Designing a minibinder against a DUF4280 domain-containing protein

The surface that the binder covers on this DUF4280 domain-containing protein is made of a short strand near the end of the chain and the loops around it. Valines give it a nonpolar floor, while arginines and lysines surround that floor with positive charge.

Target sequence: MSGFLLNTGSTLLCPHAGQVSIITTNVRVKVDGQPAVTFSDTYLVSGCPFTIPPSKPQPCVKVQWLVPATRVRVGGQPVLLQSSSGLCQSAEQIPQGPPNVVMTQVRVKGT

Starting binder, 73 residues: RPEISDFDEDDIELFLDNIRDRSGATSPAELLAVIDEQAADLDLEFESKSGETVTAEEMAEYAKEYLRRQLSS

Modelled complex:
């Protein structure tokens, strides 16, 4: 599946509107002015307000990617695309739903 | 035929990173030797500033000029 590459400037949210922060060691290979991000990078969720009724917190804390790009890599690692699939998870690793790519760059597309 | 100065170096470096990964070539001379054969199978597209789509095979020509400049410096 082809799609636009994600970079450190991409906006991703969990299913409950928590913000995803991307931690990468890639500082060299850039897409639309910001480092491309890969399957091996770290994706942390903050600010997720999800609770199990009546008030037990179970927020998303990380994204686990499942299907990255198949051909395009950075530093030998598959890049992530807007079309990539993954799951946001709680600290107990309970799936909370897919991440939502709200915005990414529109100059570079791949598979 | 656009000149290399009309192109985003970041796009060229992304392209070359994939050529390195696919071929194992690392030096400018090694990359020049494999770039055309490796680019034919690389699924990357770039949008130019004028809105035209540039394929990996088209990018290969700009990347070769970029590499030649490194060898002559």
């Amino acid at each position: 599946m082809s799609g636009f590459l994600l970079n450190t400037g991409s906006t991703l949210l969990c299913p409950h509107a928590g913000q995803v922060s991307i931690i990468t060691t890639n500082v060299r290979v850039k897409v639309d002015g910001q480092p491309a991000v890969t399957f091996s990078d770290t994706y942390l969720v903050s600010g997720c307000p999800f609770t199990i009724p009546p008030s037990k917190p179970q927020p998303c804390v990380k994204v686990q990617w499942l299907v990255p790009a198949t051909r395009v890599r950075v530093g030998g690692q598959p890049v992530l695309l807007q079309s990539s699939s993954g799951l946001c998870q709680s600290a107990e690793q309970i799936p909370q739903g897919p991440p939502n790519v709200v915005m990414t760059q529109v100059r570079v597309k791949g598979t | 035929r656009p000149e290399i100065s009309d192109f985003d170096e970041d796009d060229i470096e992304l392209f070359l990173d994939n050529i390195r990964d696919r071929s194992g070539a690392t030096s400018p001379a090694e990359l020049l030797a494999v770039i055309d054969e490796q680019a034919a199978d690389l699924d990357l597209e770039f949008e130019s500033k004028s809105g035209e789509t540039v394929t990996a095979e088209e990018m290969a020509e700009y990347a070769k000029e970029y590499l030649r400049r490194q060898l002559s410096s």

Every effect here comes from comparing modelled interfaces, so structures and outcomes alike are computed, not measured.

The binder meets the target with its first helix, a loop and a strand. On the helix, Asp11 forms a salt bridge with target Arg107, Glu13 and Asp17 with target Arg28, and Asp21 with target Arg73, while Leu14 rests against target Val29. In the loop, Asp41 and Asp43 pair with target Arg71. The strand, Leu44 to Glu47, makes backbone hydrogen bonds with target Arg107 and Lys109. Each variant is built from and compared with the reference, the best design so far, which is initially this one.

With D21E in place, the binder is predicted to underperform the reference. Glutamate keeps the charge of Asp21 and adds a methylene, yet it loses the salt bridge to target Arg73 and finds no lasting partner. Binder Asp17 also lets go of target Val29, and binder Asp43 of target Arg71. Charge alone seems insufficient at this helix position.

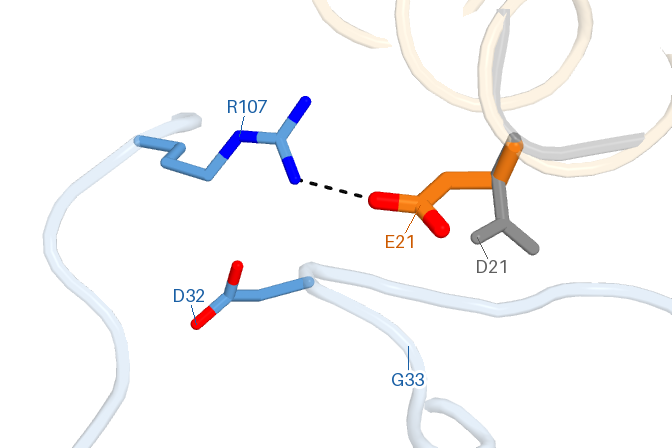
D21E near target Asp32, Gly33 and Arg107, with the old binder laid onto the new pose, the old side chain gray, the new one orange and target residues blue. Here and below, any dashes link polar atoms that lie close in one sampled model; the text counts only contacts that most of the models share.

D8P/L42I renders the binder less potent at binding the target in the prediction. Both positions lie in loops. Asp8 grazes target Arg107, whereas Pro8 lies against target Arg28; Leu42 has no steady contact, whereas Ile42 brushes target Arg107 and Val108. The binder adopts a different pose. Proline and a branched isoleucine both restrict the backbone, but their effects cannot be separated here.

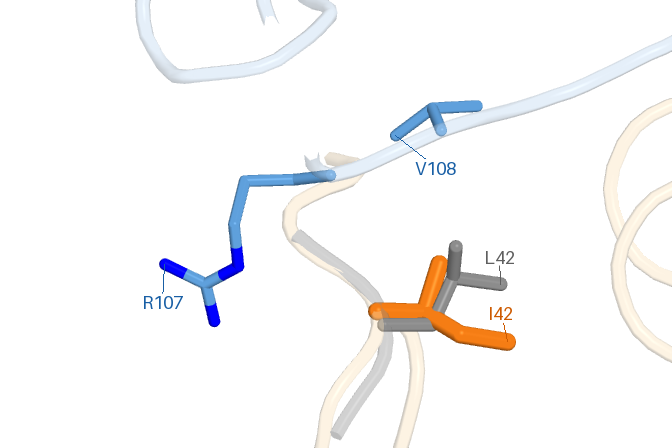
L42I beside target Arg107 and Val108, with the old binder laid onto the new pose.

Consider L14I/R69E, which is predicted to worsen binding greatly. The binder can no longer be placed on the target with confidence. Leu14 normally meets target Val29, while Arg69, on the third helix, has no steady target contact. Isoleucine branches closer to the backbone and may fit poorly at the interface, although the charge reversal could also disturb the binder.

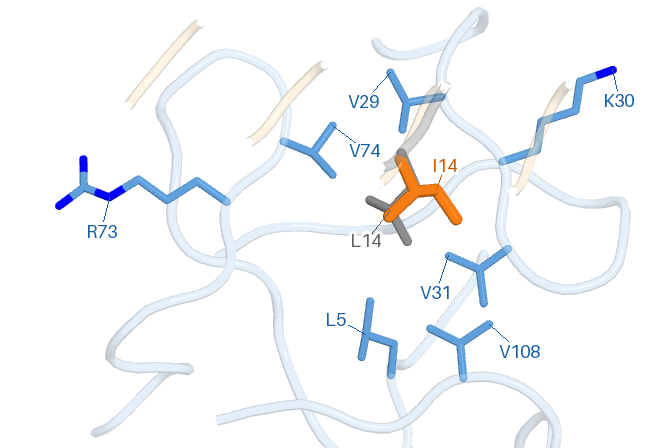
L14I among target Val29, Lys30, Val31 and Val74, with the variant laid onto the earlier pose.

With D11E in place, the modelled binder appears to bind less well than the reference. The helix residue trades its salt bridge with target Arg107 for one with target Arg28, and also touches target Val29. The pose shifts, and binder Glu13 loses its own bridge to that same Arg28. The longer acid may be taking a partner that is already in use.

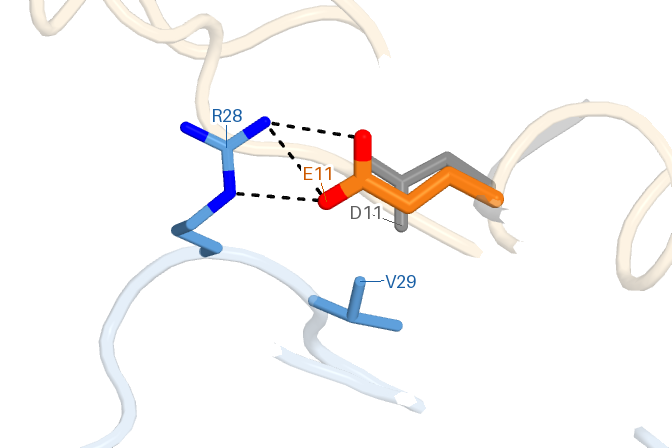
D11E with target Arg28 and Val29, the old binder laid onto the new pose.

D43S renders the binder less potent in predicted binding. Asp43 lies along target Arg71 and pairs with its charge. Ser43 instead makes a backbone hydrogen bond with target Asp32 and touches both it and target Arg107, in a different pose. Losing the salt bridge may free this version of the binder to settle elsewhere.

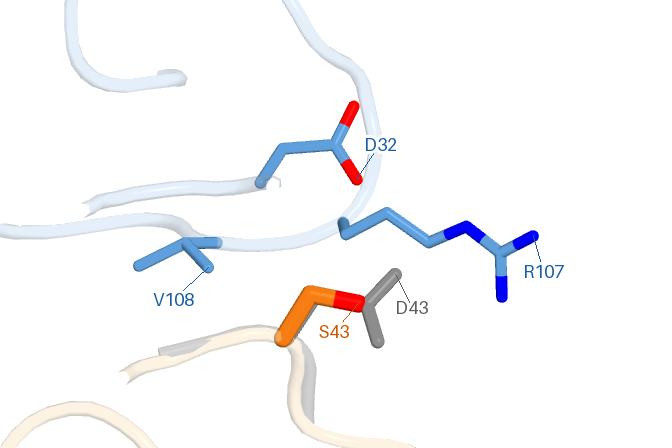
D43S with target Asp32, Arg107 and Val108, the old binder laid onto the new pose.

Consider N18Y/F46L, which sharply worsens computed binding. In the reference, helix residue Asn18 touches target Val72 and hydrogen bonds to the backbone of target Arg73, while strand residue Phe46 covers target Val108. The variant has no reliable pose. Tyrosine may crowd the first site and leucine may underfill the second, and either could be responsible.

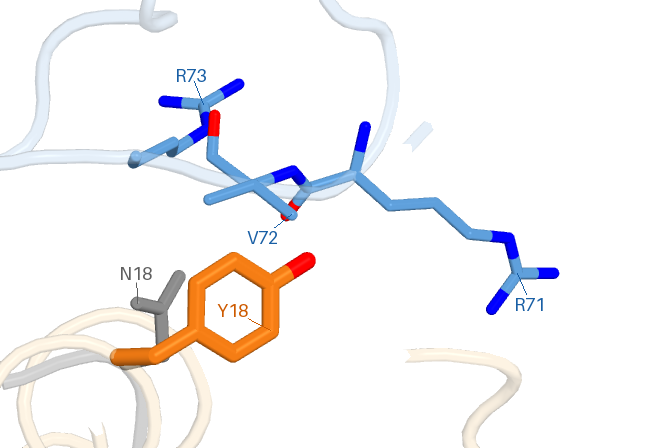
N18Y beside target Arg71, Val72 and Arg73, with the variant laid onto the earlier pose.

With D8I/D21S in place, the binder is expected to fall short of the reference. The pose changes: loop position 8 swaps a glancing contact with target Arg107 for one with target Arg28, and Ser21 meets target Lys109 instead of bridging to target Arg73. Removing two acids plausibly weakens the attraction to this basic surface.

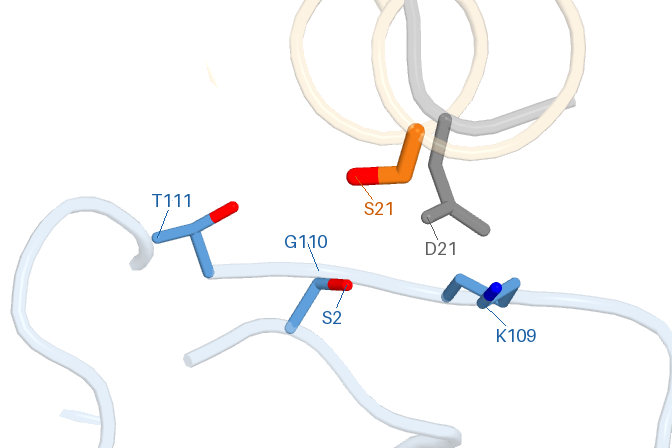
D21S near target Ser2, Lys109, Gly110 and Thr111, with the old binder laid onto the new pose.

L44M renders the modelled binder less potent at binding the target. Methionine keeps this strand position against target Val72, but other contacts disappear: binder Asp10 leaves target Lys30, and binder Glu13 and Asp41 lose their bridges to target Arg28 and Arg71, respectively. The more flexible side chain may seat the binder less precisely than leucine does.

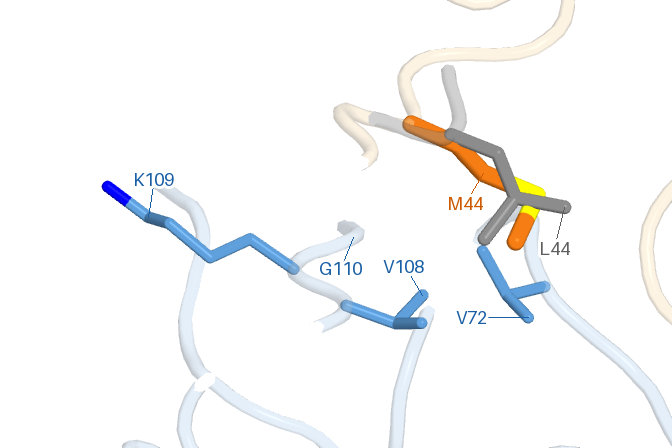
L44M with target Val72, Val108, Lys109 and Gly110.

Consider D43W/F46W, which is predicted to improve binding. Trp43 gives up the salt bridge but still lies against target Arg71, and it now touches target Thr111 and forms a backbone hydrogen bond with it. Trp46 covers target Val108 as phenylalanine did, with a broader ring. This comparison alone cannot divide the credit. Both substitutions are carried forward in the new reference.

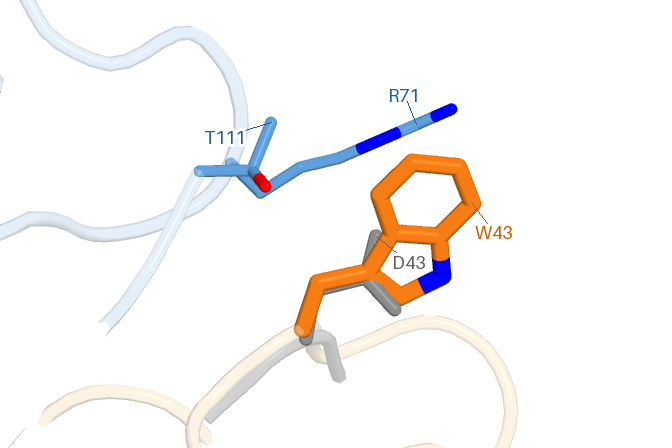
D43W with target Arg71 and Thr111.

With D17Y/N18Q in place, the binder appears in the prediction to underperform the reference. Tyr17 keeps the contact with target Val29 and the hydrogen bond to the backbone of target Gly75, and adds target Val74, but forfeits the bridge to target Arg28. Gln18 reproduces the contacts of asparagine. Binder Trp43 also stops leaning on target Thr111. The extra nonpolar contact may not repay the lost charge pair, though neither substitution is tested alone.

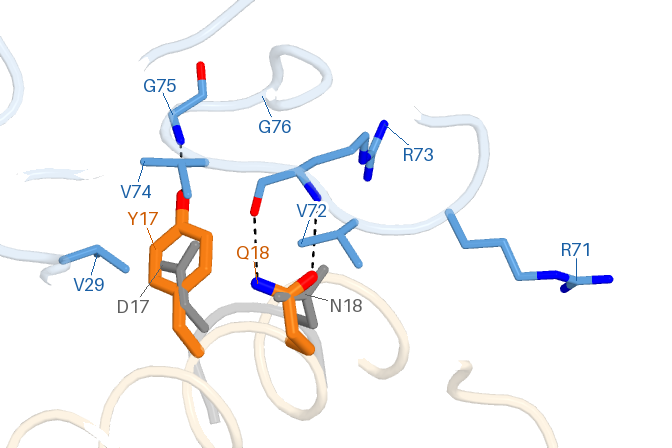
D17Y/N18Q with target Val29 and the stretch from Arg71 to Gly76.

W46F renders the binder far less potent in computed binding. This reversal isolates position 46 and shows that its tryptophan matters in the reference. Both rings contact target Val108, so the identity of the partner does not explain the gap. A reasonable inference is that the larger indole buries more of the nonpolar surface there.

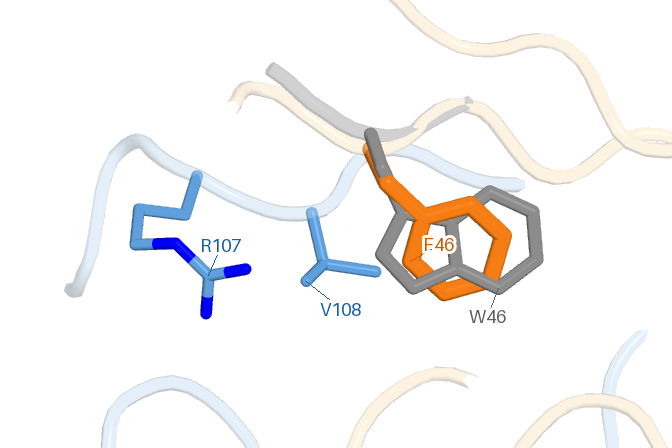
W46F with target Arg107 and Val108.

Consider R22E/L44Y, which is expected to worsen binding severely. Beforehand, helix residue Arg22 only skims target Arg71 and Leu44 sits against target Val72; afterward, no dependable arrangement of the complex emerges. An acid near an arginine looks favorable on paper, so tyrosine's bulk and hydroxyl in a nonpolar site are a plausible cause, but an unproven one.

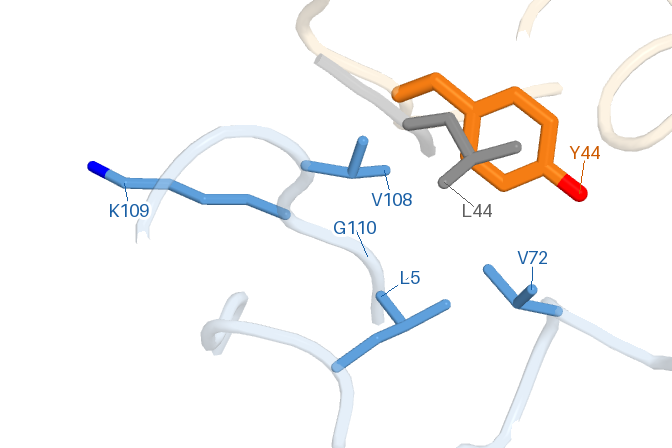
L44Y with target Leu5, Val72, Val108, Lys109 and Gly110.

With E13R/L14S in place, the binder is predicted to trail the reference by a wide margin. Arg13 loses the glutamate's bridge to target Arg28 and holds nothing steadily. Ser14 exchanges nonpolar contact with target Val29 for a hydrogen bond to the backbone of target Lys30. Neighboring contacts rearrange: binder Asp17 leaves target Arg28 and Gly75 for the Lys30 backbone, binder Asp21 picks up target Val29 and Gly75, and binder Asp10 loses target Lys30. The new contacts apparently cannot replace a charge pair and a hydrophobic anchor.

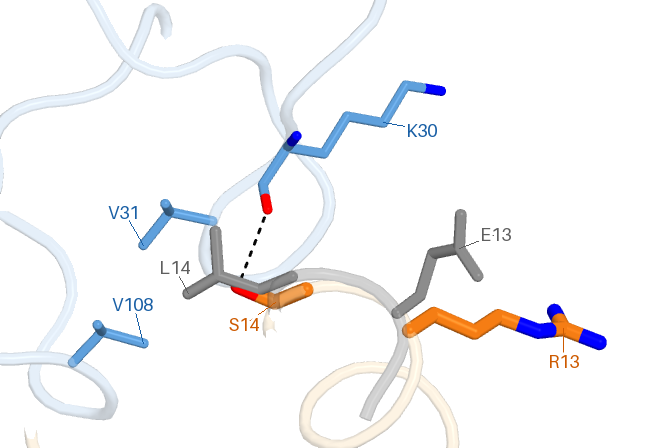
E13R/L14S near target Lys30, Val31 and Val108, with the old binder laid onto the new pose.

W43G renders the binder more potent at binding the target, as modelled. The ring's contacts with target Arg71 and Thr111 vanish, but the backbone hydrogen bond to Thr111 remains. The large side chain is therefore dispensable, and glycine's flexibility may let the loop make that bond with less strain. Small size may not be enough, since serine fared poorly here, although that was alongside binder Phe46. Gly43 joins Trp46 in the new reference.

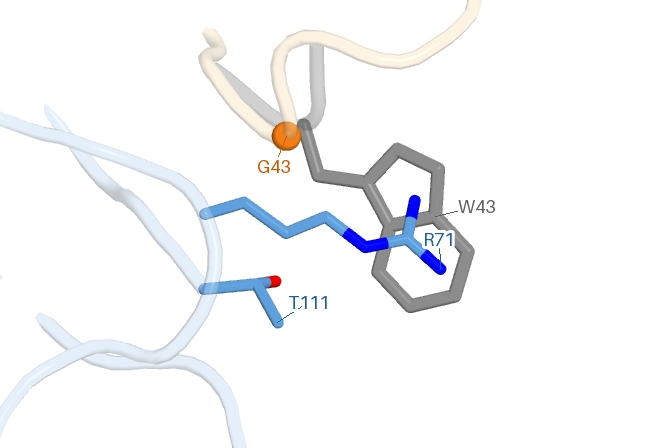
W43G with target Arg71 and Thr111.

Consider L14W, which greatly worsens predicted binding. Leucine fits against target Val29, whereas with tryptophan the binder's position becomes uncertain. The indole is probably too large for the space between helix and target. Together with the isoleucine and serine variants, this suggests a site that needs leucine's shape as well as its nonpolar character.

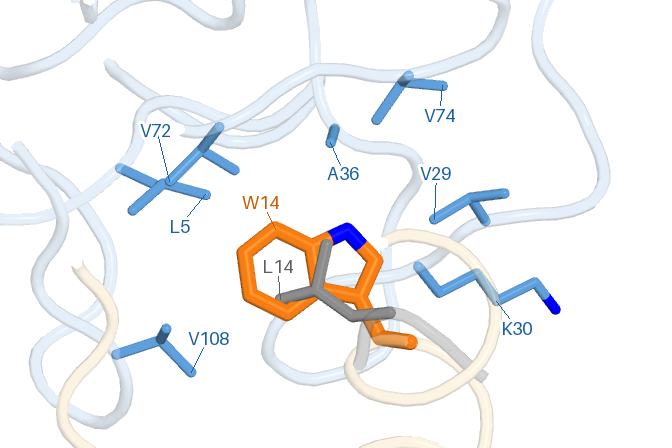
L14W among target Leu5, Val29, Val72, Val74 and Val108.

With D21E/Q70L in place, the binder is computed to bind far less well than the reference. Asp21 by now only brushes target Arg73 and Gly76, yet Glu21 ends up against target Lys109 in a different pose. Position 70, on the third helix, has no steady target contact before or after. The direction agrees with D21E alone, but these contacts do not explain the size of the loss.

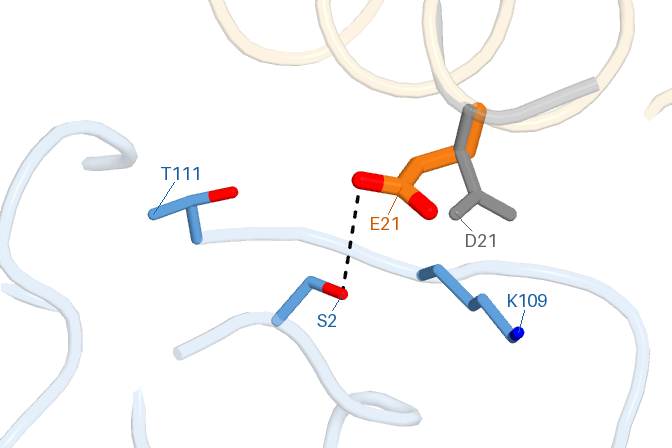
D21E near target Ser2, Lys109 and Thr111, with the old binder laid onto the new pose.

The best design overall carries D43G/F46W relative to the start and is predicted to bind far better, with a confidently modelled interface.

Final sequence: RPEISDFDEDDIELFLDNIRDRSGATSPAELLAVIDEQAADLGLEWESKSGETVTAEEMAEYAKEYLRRQLSS

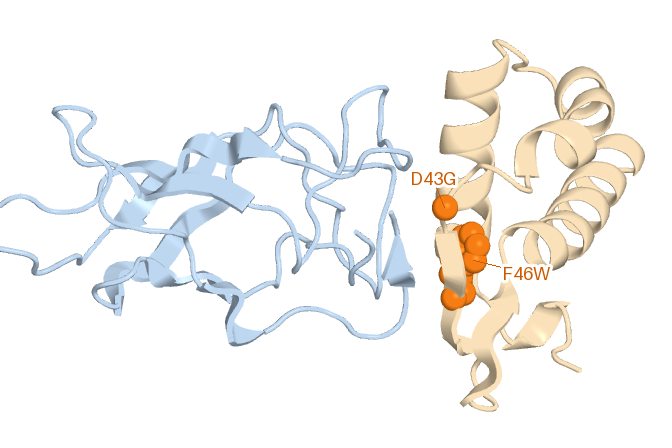
The whole final complex, with the target pale blue, the binder pale orange and the D43G/F46W positions as orange spheres.

The predictions favor a binder that pairs its strand with the target's and lays an acidic helix across the neighboring loops. Binder Gly43, Glu45 and Glu47 make backbone hydrogen bonds to target Thr111, Lys109 and Arg107, respectively, with flexible glycine preferred over tryptophan at 43. The nonpolar contacts call for a broad tryptophan at 46 over target Val108, and leucines at 14 and 44 against target Val29 and Val72. Along the helix, they favor Asp11 facing target Arg107, Glu13 and Asp17 facing target Arg28, a small amide at 18 to reach the backbone of target Arg73, and the short aspartate at 21.

They disfavor changing the size or shape of either leucine, shrinking the ring at 46, and lengthening the acids at 11 or 21. Removing or reversing the helix's negative charges also looks unfavorable, though that evidence comes only from paired substitutions.